Target, a peptidase M15A C-terminal domain-containing protein: MHYTEARWSGKWPNFTPKEIACKCCGEIVVDEEGMDALQRLRDMWGEPLVINSGHRCFRHNKEVGGVAHSQHLTLAFDVRMPKERHEAFIKLARKCGFRGIGHWDYENFVHLDMGPEREW

Starting nanobody: QVQLQESGGGLVQAGGSLRLSCKASGIIFSISIVTWYRQAPGKERELVALINSKGKTFTVDSVKGRFTISRDNVQNTVYLEMNNLKPEDTAVYYCNAFRWDETPGYWGQGTQVTVSS

The site comprised the target's helical residues Asp43 to Trp45, the loop from Gly46 to Pro48, and a stretch from Pro82 to Lys95, largely helical. All three of the binder's CDR loops reached it, along with framework residues. Numbering ran sequentially along each chain, with no antibody scheme. Nothing was measured, and every structure and outcome came from computation.

With S53V and P104S in place, predicted binding rose. In CDR2, Ser53 had hydrogen-bonded to target Glu47, whereas Val53 rested against Gly46, whose lack of a side chain leaves room for close approach. Position 104 only grazed target Glu84 before and after. Binder Leu50 gained target Leu92, Phe98 traded target Trp45 for Glu84, and Glu102 lost its backbone bond to target Arg85. Neither swap could be credited alone, and both entered the running best.

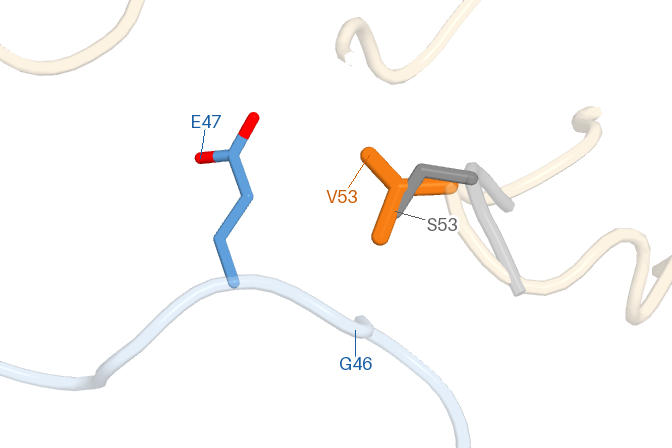
S53V beside target Gly46 and Glu47, with the old side chain gray, the new one orange and target residues blue. Only one of the repeated predictions is pictured each time, with dashes for its possible hydrogen bonds; only those that persist from model to model count as bonds in the text.

For E102R with G105E, predicted affinity was badly compromised, and no reliable pose emerged. In CDR3, Glu102 had only brushed target Pro82, but the Gly105 backbone had hydrogen-bonded to target Glu84. A glutamate beside that acid may have been repelled.

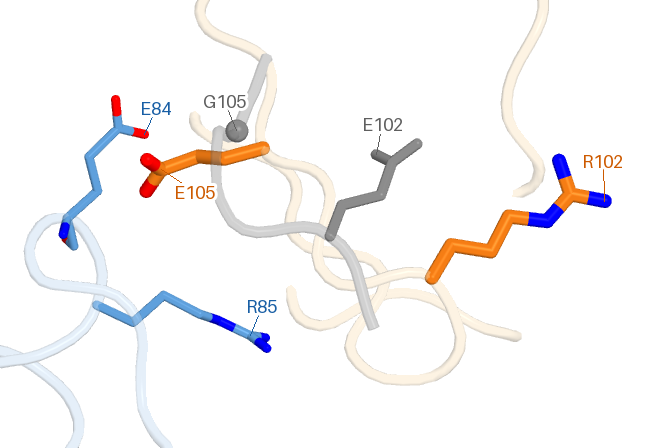
G105E and E102R on the earlier pose, with target Glu84 and Arg85.

Variant I33K showed a large loss in predicted affinity and could not be placed with confidence. Ile33, in CDR1, had lain against target Trp45 and Glu47. Lysine perhaps brought a positive charge too near target Arg85.

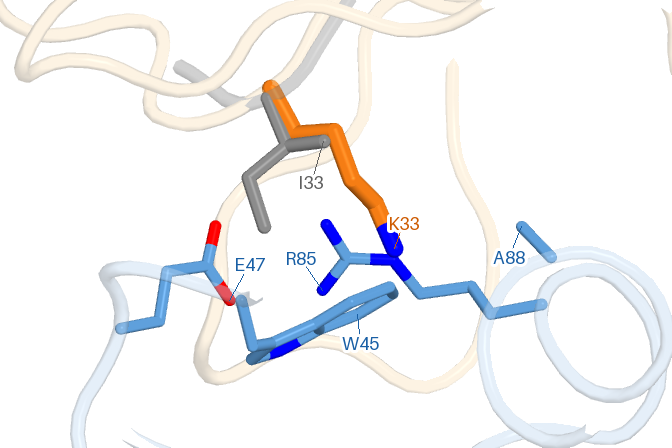
I33K on the earlier pose, with target Trp45, Glu47 and Arg85.

With W100Y, modelled binding rose. Trp100 of CDR3 had leaned on target Pro48, while the smaller tyrosine just reached Glu47. The contacts did not explain the gain, but Tyr100 joined the running best.

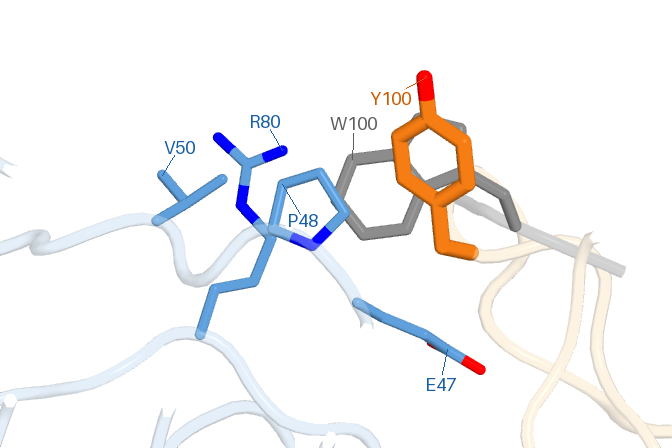
W100Y with target Glu47 and Pro48.

Expected affinity for I33Q was severely compromised. Ile33 had covered target Trp45 and Glu47, with a backbone hydrogen bond to the latter, and the glutamine design found no dependable pose. In this setting, a polar amide apparently could not replace that packing.

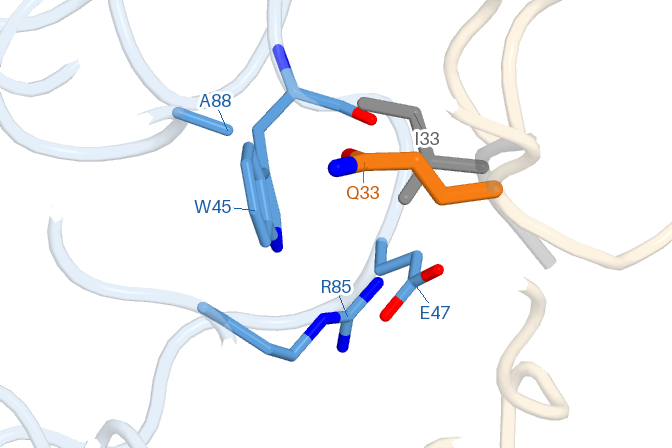
I33Q on the earlier pose, with target Trp45, Glu47 and Arg85.

The design combining F58W, F98Y and S104R took a large loss in computed affinity, leaving its placement uncertain. Phe58 had sat against target Lys91, Leu92 and Lys95, and Phe98 against Pro82, Glu84 and Arg85, while Ser104 was peripheral. Larger rings may have crowded these patches, though no swap was isolated.

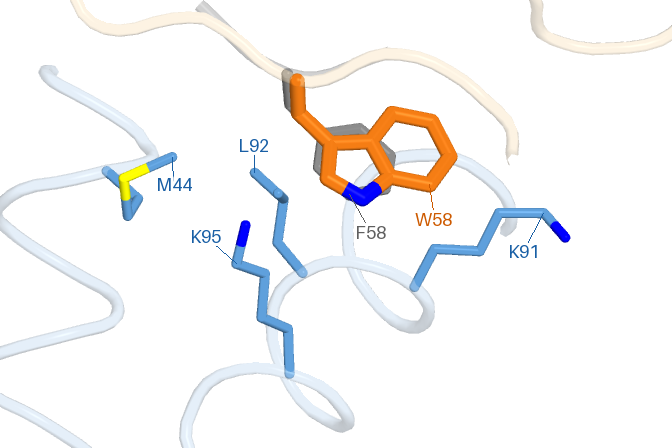
F58W with target Met44, Lys91, Leu92 and Lys95.

With I33Q and N52S together, predicted binding fell steeply, again without a credible pose. Besides altering the contact with target Trp45, this design removed Asn52 of CDR2, which had hydrogen-bonded to the backbone of target Asp43 and Met44 and touched Gly46.

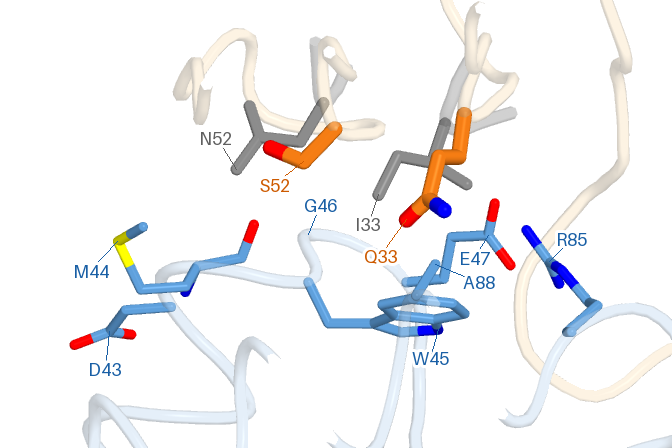
I33Q and N52S on the earlier pose, with target Asp43 to Glu47.

For N52S with K56I, modelled affinity was heavily compromised and the complex was unresolved. Lys56 had merely skimmed target Asp43, so losing the Asn52 hydrogen bonds seemed the likelier cause.

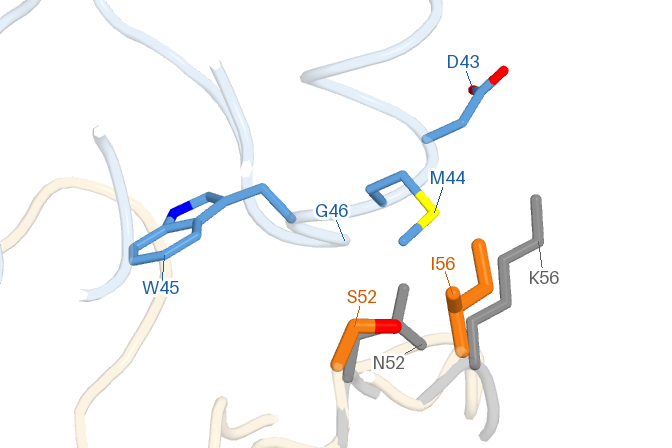
N52S and K56I on the earlier pose, with target Asp43 to Gly46.

The S32L, I33V and F98V design showed a large predicted loss in affinity and had no settled pose. Leucine lacked the hydroxyl with which Ser32 could bond to target Glu47, and the two valines offered less surface to target Trp45 and Arg85. Any of these could have mattered.

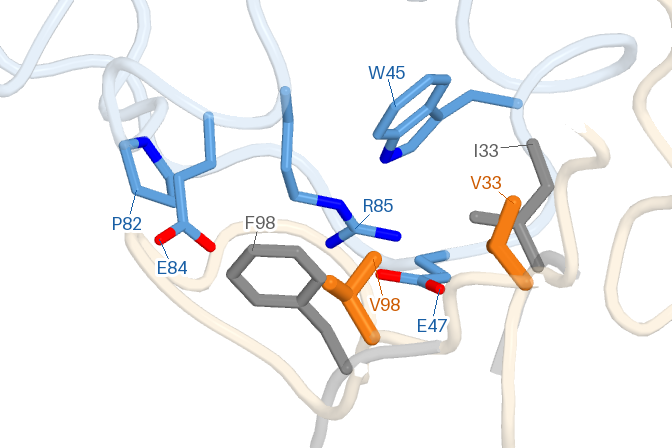
I33V and F98V on the earlier pose, with target Trp45, Glu47 and Arg85.

With N52R, T57D and T103S in place, computed binding dropped sharply and docking became unreliable. Thr57 and Thr103 had made only glancing contact with target Met44 and Pro82, respectively. Arginine was probably too long to reproduce the Asn52 bonds.

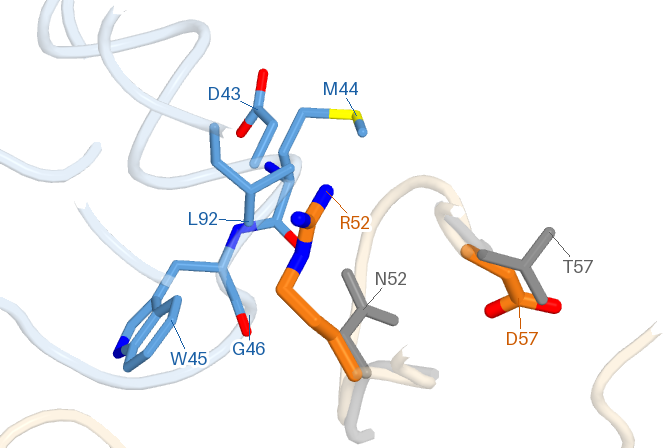
N52R and T57D on the earlier pose, with target Asp43 to Gly46.

Predicted affinity for S32D, I33R and F98Y was greatly compromised, with no trustworthy pose. Aspartate put an acid where Ser32 had bonded to target Glu47, and arginine put a positive charge near target Arg85. Both were plausible repulsions, and the effect of the added hydroxyl at 98 could not be separated.

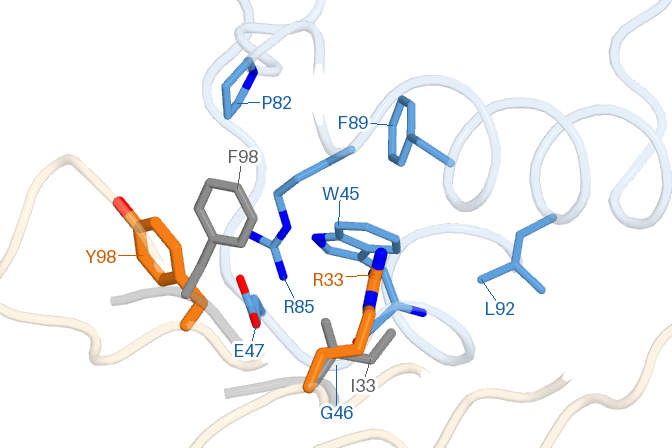
I33R and F98Y on the earlier pose, with target Trp45, Glu47 and Arg85.

Variant V53P with G105E showed a loss in expected affinity and bound in a different pose. Pro53 gave up valine's light contact with target Gly46. Glu105 no longer made glycine's backbone bond to target Glu84, instead lying against Lys91 and forming a salt bridge with Lys95. That new charge pair evidently did not pay for the rearrangement.

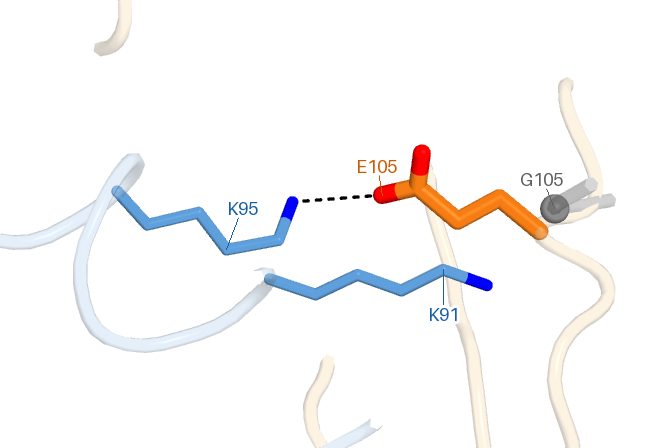
G105E with target Lys91 and Lys95, the old binder laid onto the new pose.

With N52S alone, predicted binding fell drastically, and no convincing pose remained. This isolated a swap that two earlier designs had shared. Serine can donate a hydrogen bond, but was presumably too short to reach the backbone of target Asp43 and Met44 as the asparagine amide had.

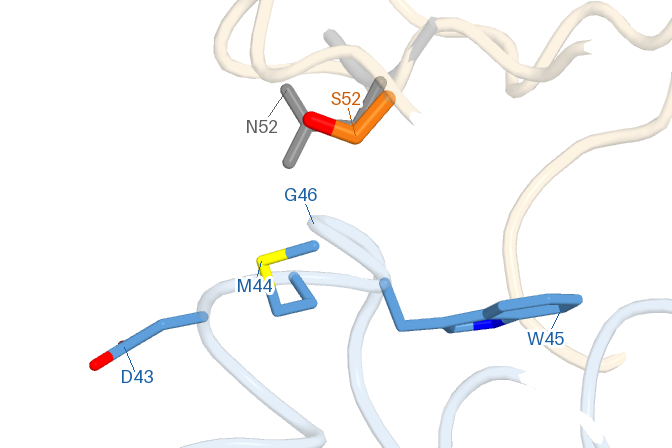
N52S on the earlier pose, with target Asp43 to Gly46.

Modelled affinity for K54R was compromised. Neither side chain at this CDR2 position held a steady contact with the target. Binder Phe98 lost its contact with target Pro82, but nothing local explained the result.

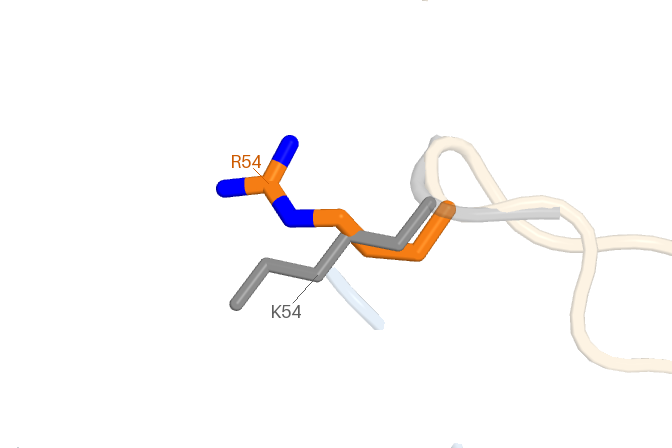
K54R, with no target residue close enough to be drawn.

Variant F58I suffered a large loss in predicted affinity and could not be reliably docked. The flat Phe58 ring had spanned target Leu92 and, probably, the hydrocarbon stems of Lys91 and Lys95. Isoleucine is also hydrophobic, which suggested that shape and reach mattered too.

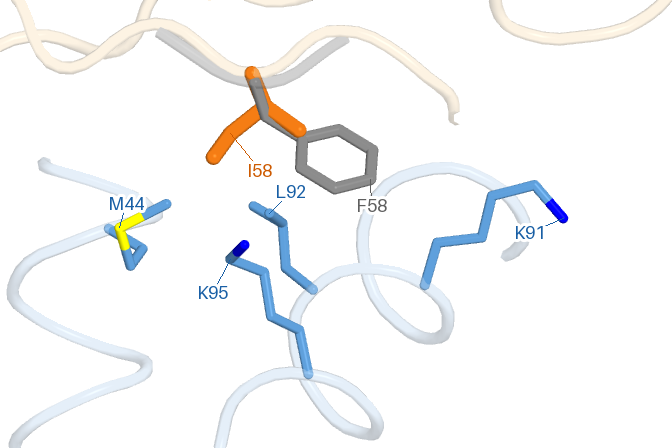
F58I on the earlier pose, with target Met44, Lys91, Leu92 and Lys95.

With N52R, V53I and F58E in place, computed binding collapsed, as did confidence in the pose. Val53 had been marginal at target Gly46, but the other swaps removed both the Asn52 amide and the Phe58 ring. Any attraction between Glu58 and the target's lysines was apparently insufficient.

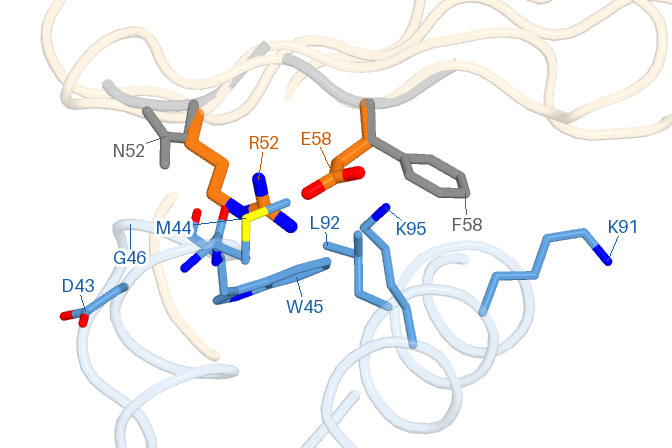
N52R and F58E on the earlier pose, with target Asp43, Met44, Lys91 and Lys95.

For I33L, R99Q and S104G, expected affinity was severely compromised and no firm pose appeared. Arg99 had no lasting target contact and Ser104 only skirted target Glu84. Suspicion fell on leucine's different branching against target Trp45, although a more flexible CDR3 could have contributed.

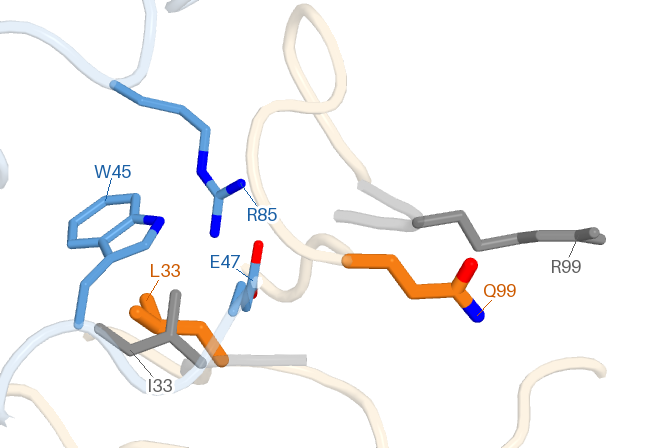
I33L and R99Q on the earlier pose, with target Trp45, Glu47 and Arg85.

The I31M and I33Y design gave a large modelled loss in affinity, with its position on the target undetermined. Ile31 had scarcely met target Glu47. Tyrosine may have been too bulky for the space Ile33 filled beside target Trp45.

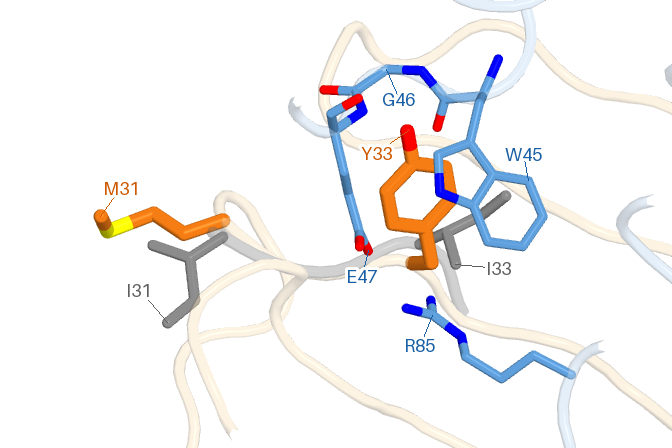
I33Y and I31M on the earlier pose, with target Trp45, Glu47 and Arg85.

With I33Q, V34T and K56I in place, predicted binding rose. Gln33 kept isoleucine's packing on target Trp45, gave up Glu47, and hydrogen-bonded to both the Trp45 backbone and Arg85, as suits an amide that can donate and accept. Position 34 had no steady target contact either way, and Ile56 lightly touched target Met44 as well as Asp43. Binder Ser32 lost its bond to target Glu47, and Phe98 lost target Pro82. Since I33Q alone had fared badly, it apparently needed one or both companions, for reasons the contacts did not reveal. All three swaps were kept.

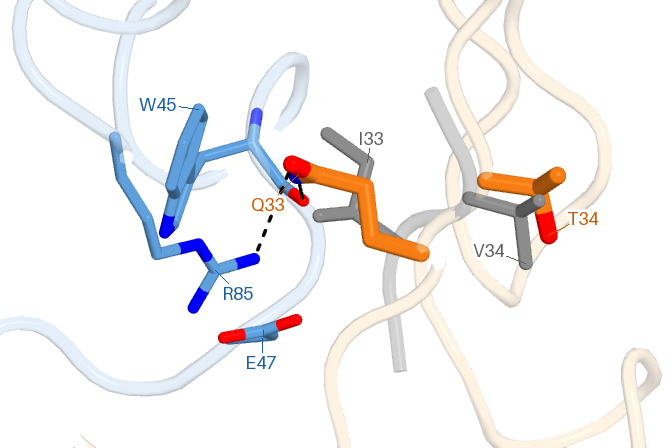
I33Q and V34T with target Trp45, Glu47 and Arg85.

This design was the best overall, carrying I33Q, V34T, S53V, K56I, W100Y and P104S. Its modelled interface was confident, and its predicted binding was far better than at the start.

Final nanobody: QVQLQESGGGLVQAGGSLRLSCKASGIIFSISQTTWYRQAPGKERELVALINVKGITFTVDSVKGRFTISRDNVQNTVYLEMNNLKPEDTAVYYCNAFRYDETSGYWGQGTQVTVSS

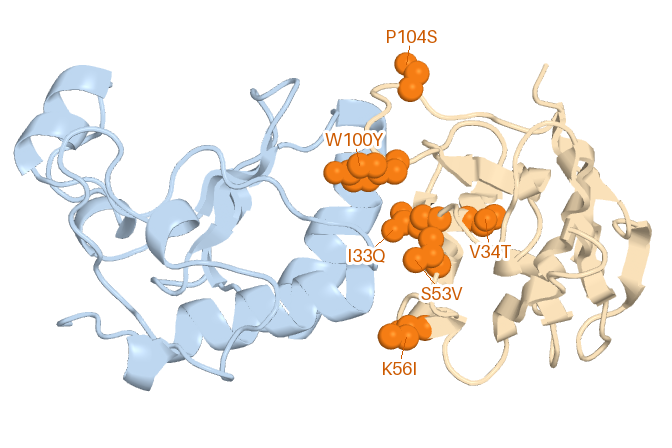
The whole final complex, with the target pale blue, the binder pale orange and the changed side chains as orange spheres.

Against this target, the predictions favored asparagine at binder position 52, bonding to the backbone of Asp43 and Met44, and phenylalanine at 58, covering Met44, Lys91, Leu92 and Lys95. Position 33, beside target Trp45, suited isoleucine, or glutamine when accompanied by Thr34 and Ile56. Tyrosine was preferred to tryptophan at 100, next to target Glu47 and Pro48. The best design also had Val53 on target Gly46, Phe98 on Glu84 and Arg85, and Gly105 bonding to Glu84. Its framework contributed Trp107 at target Glu84, Leu47 at Glu87, Ala88 and Lys91, and Val60 at Lys91, none of which was varied.

The predictions argued against shortening Asn52, giving up the ring at 58, placing a positive charge at 33, or putting arginine at 54. Glutamate at 105 and replacements for Phe98 also fared poorly, though only in combinations. Overall, they favored closely fitting, uncharged side chains, judged together with their neighbors.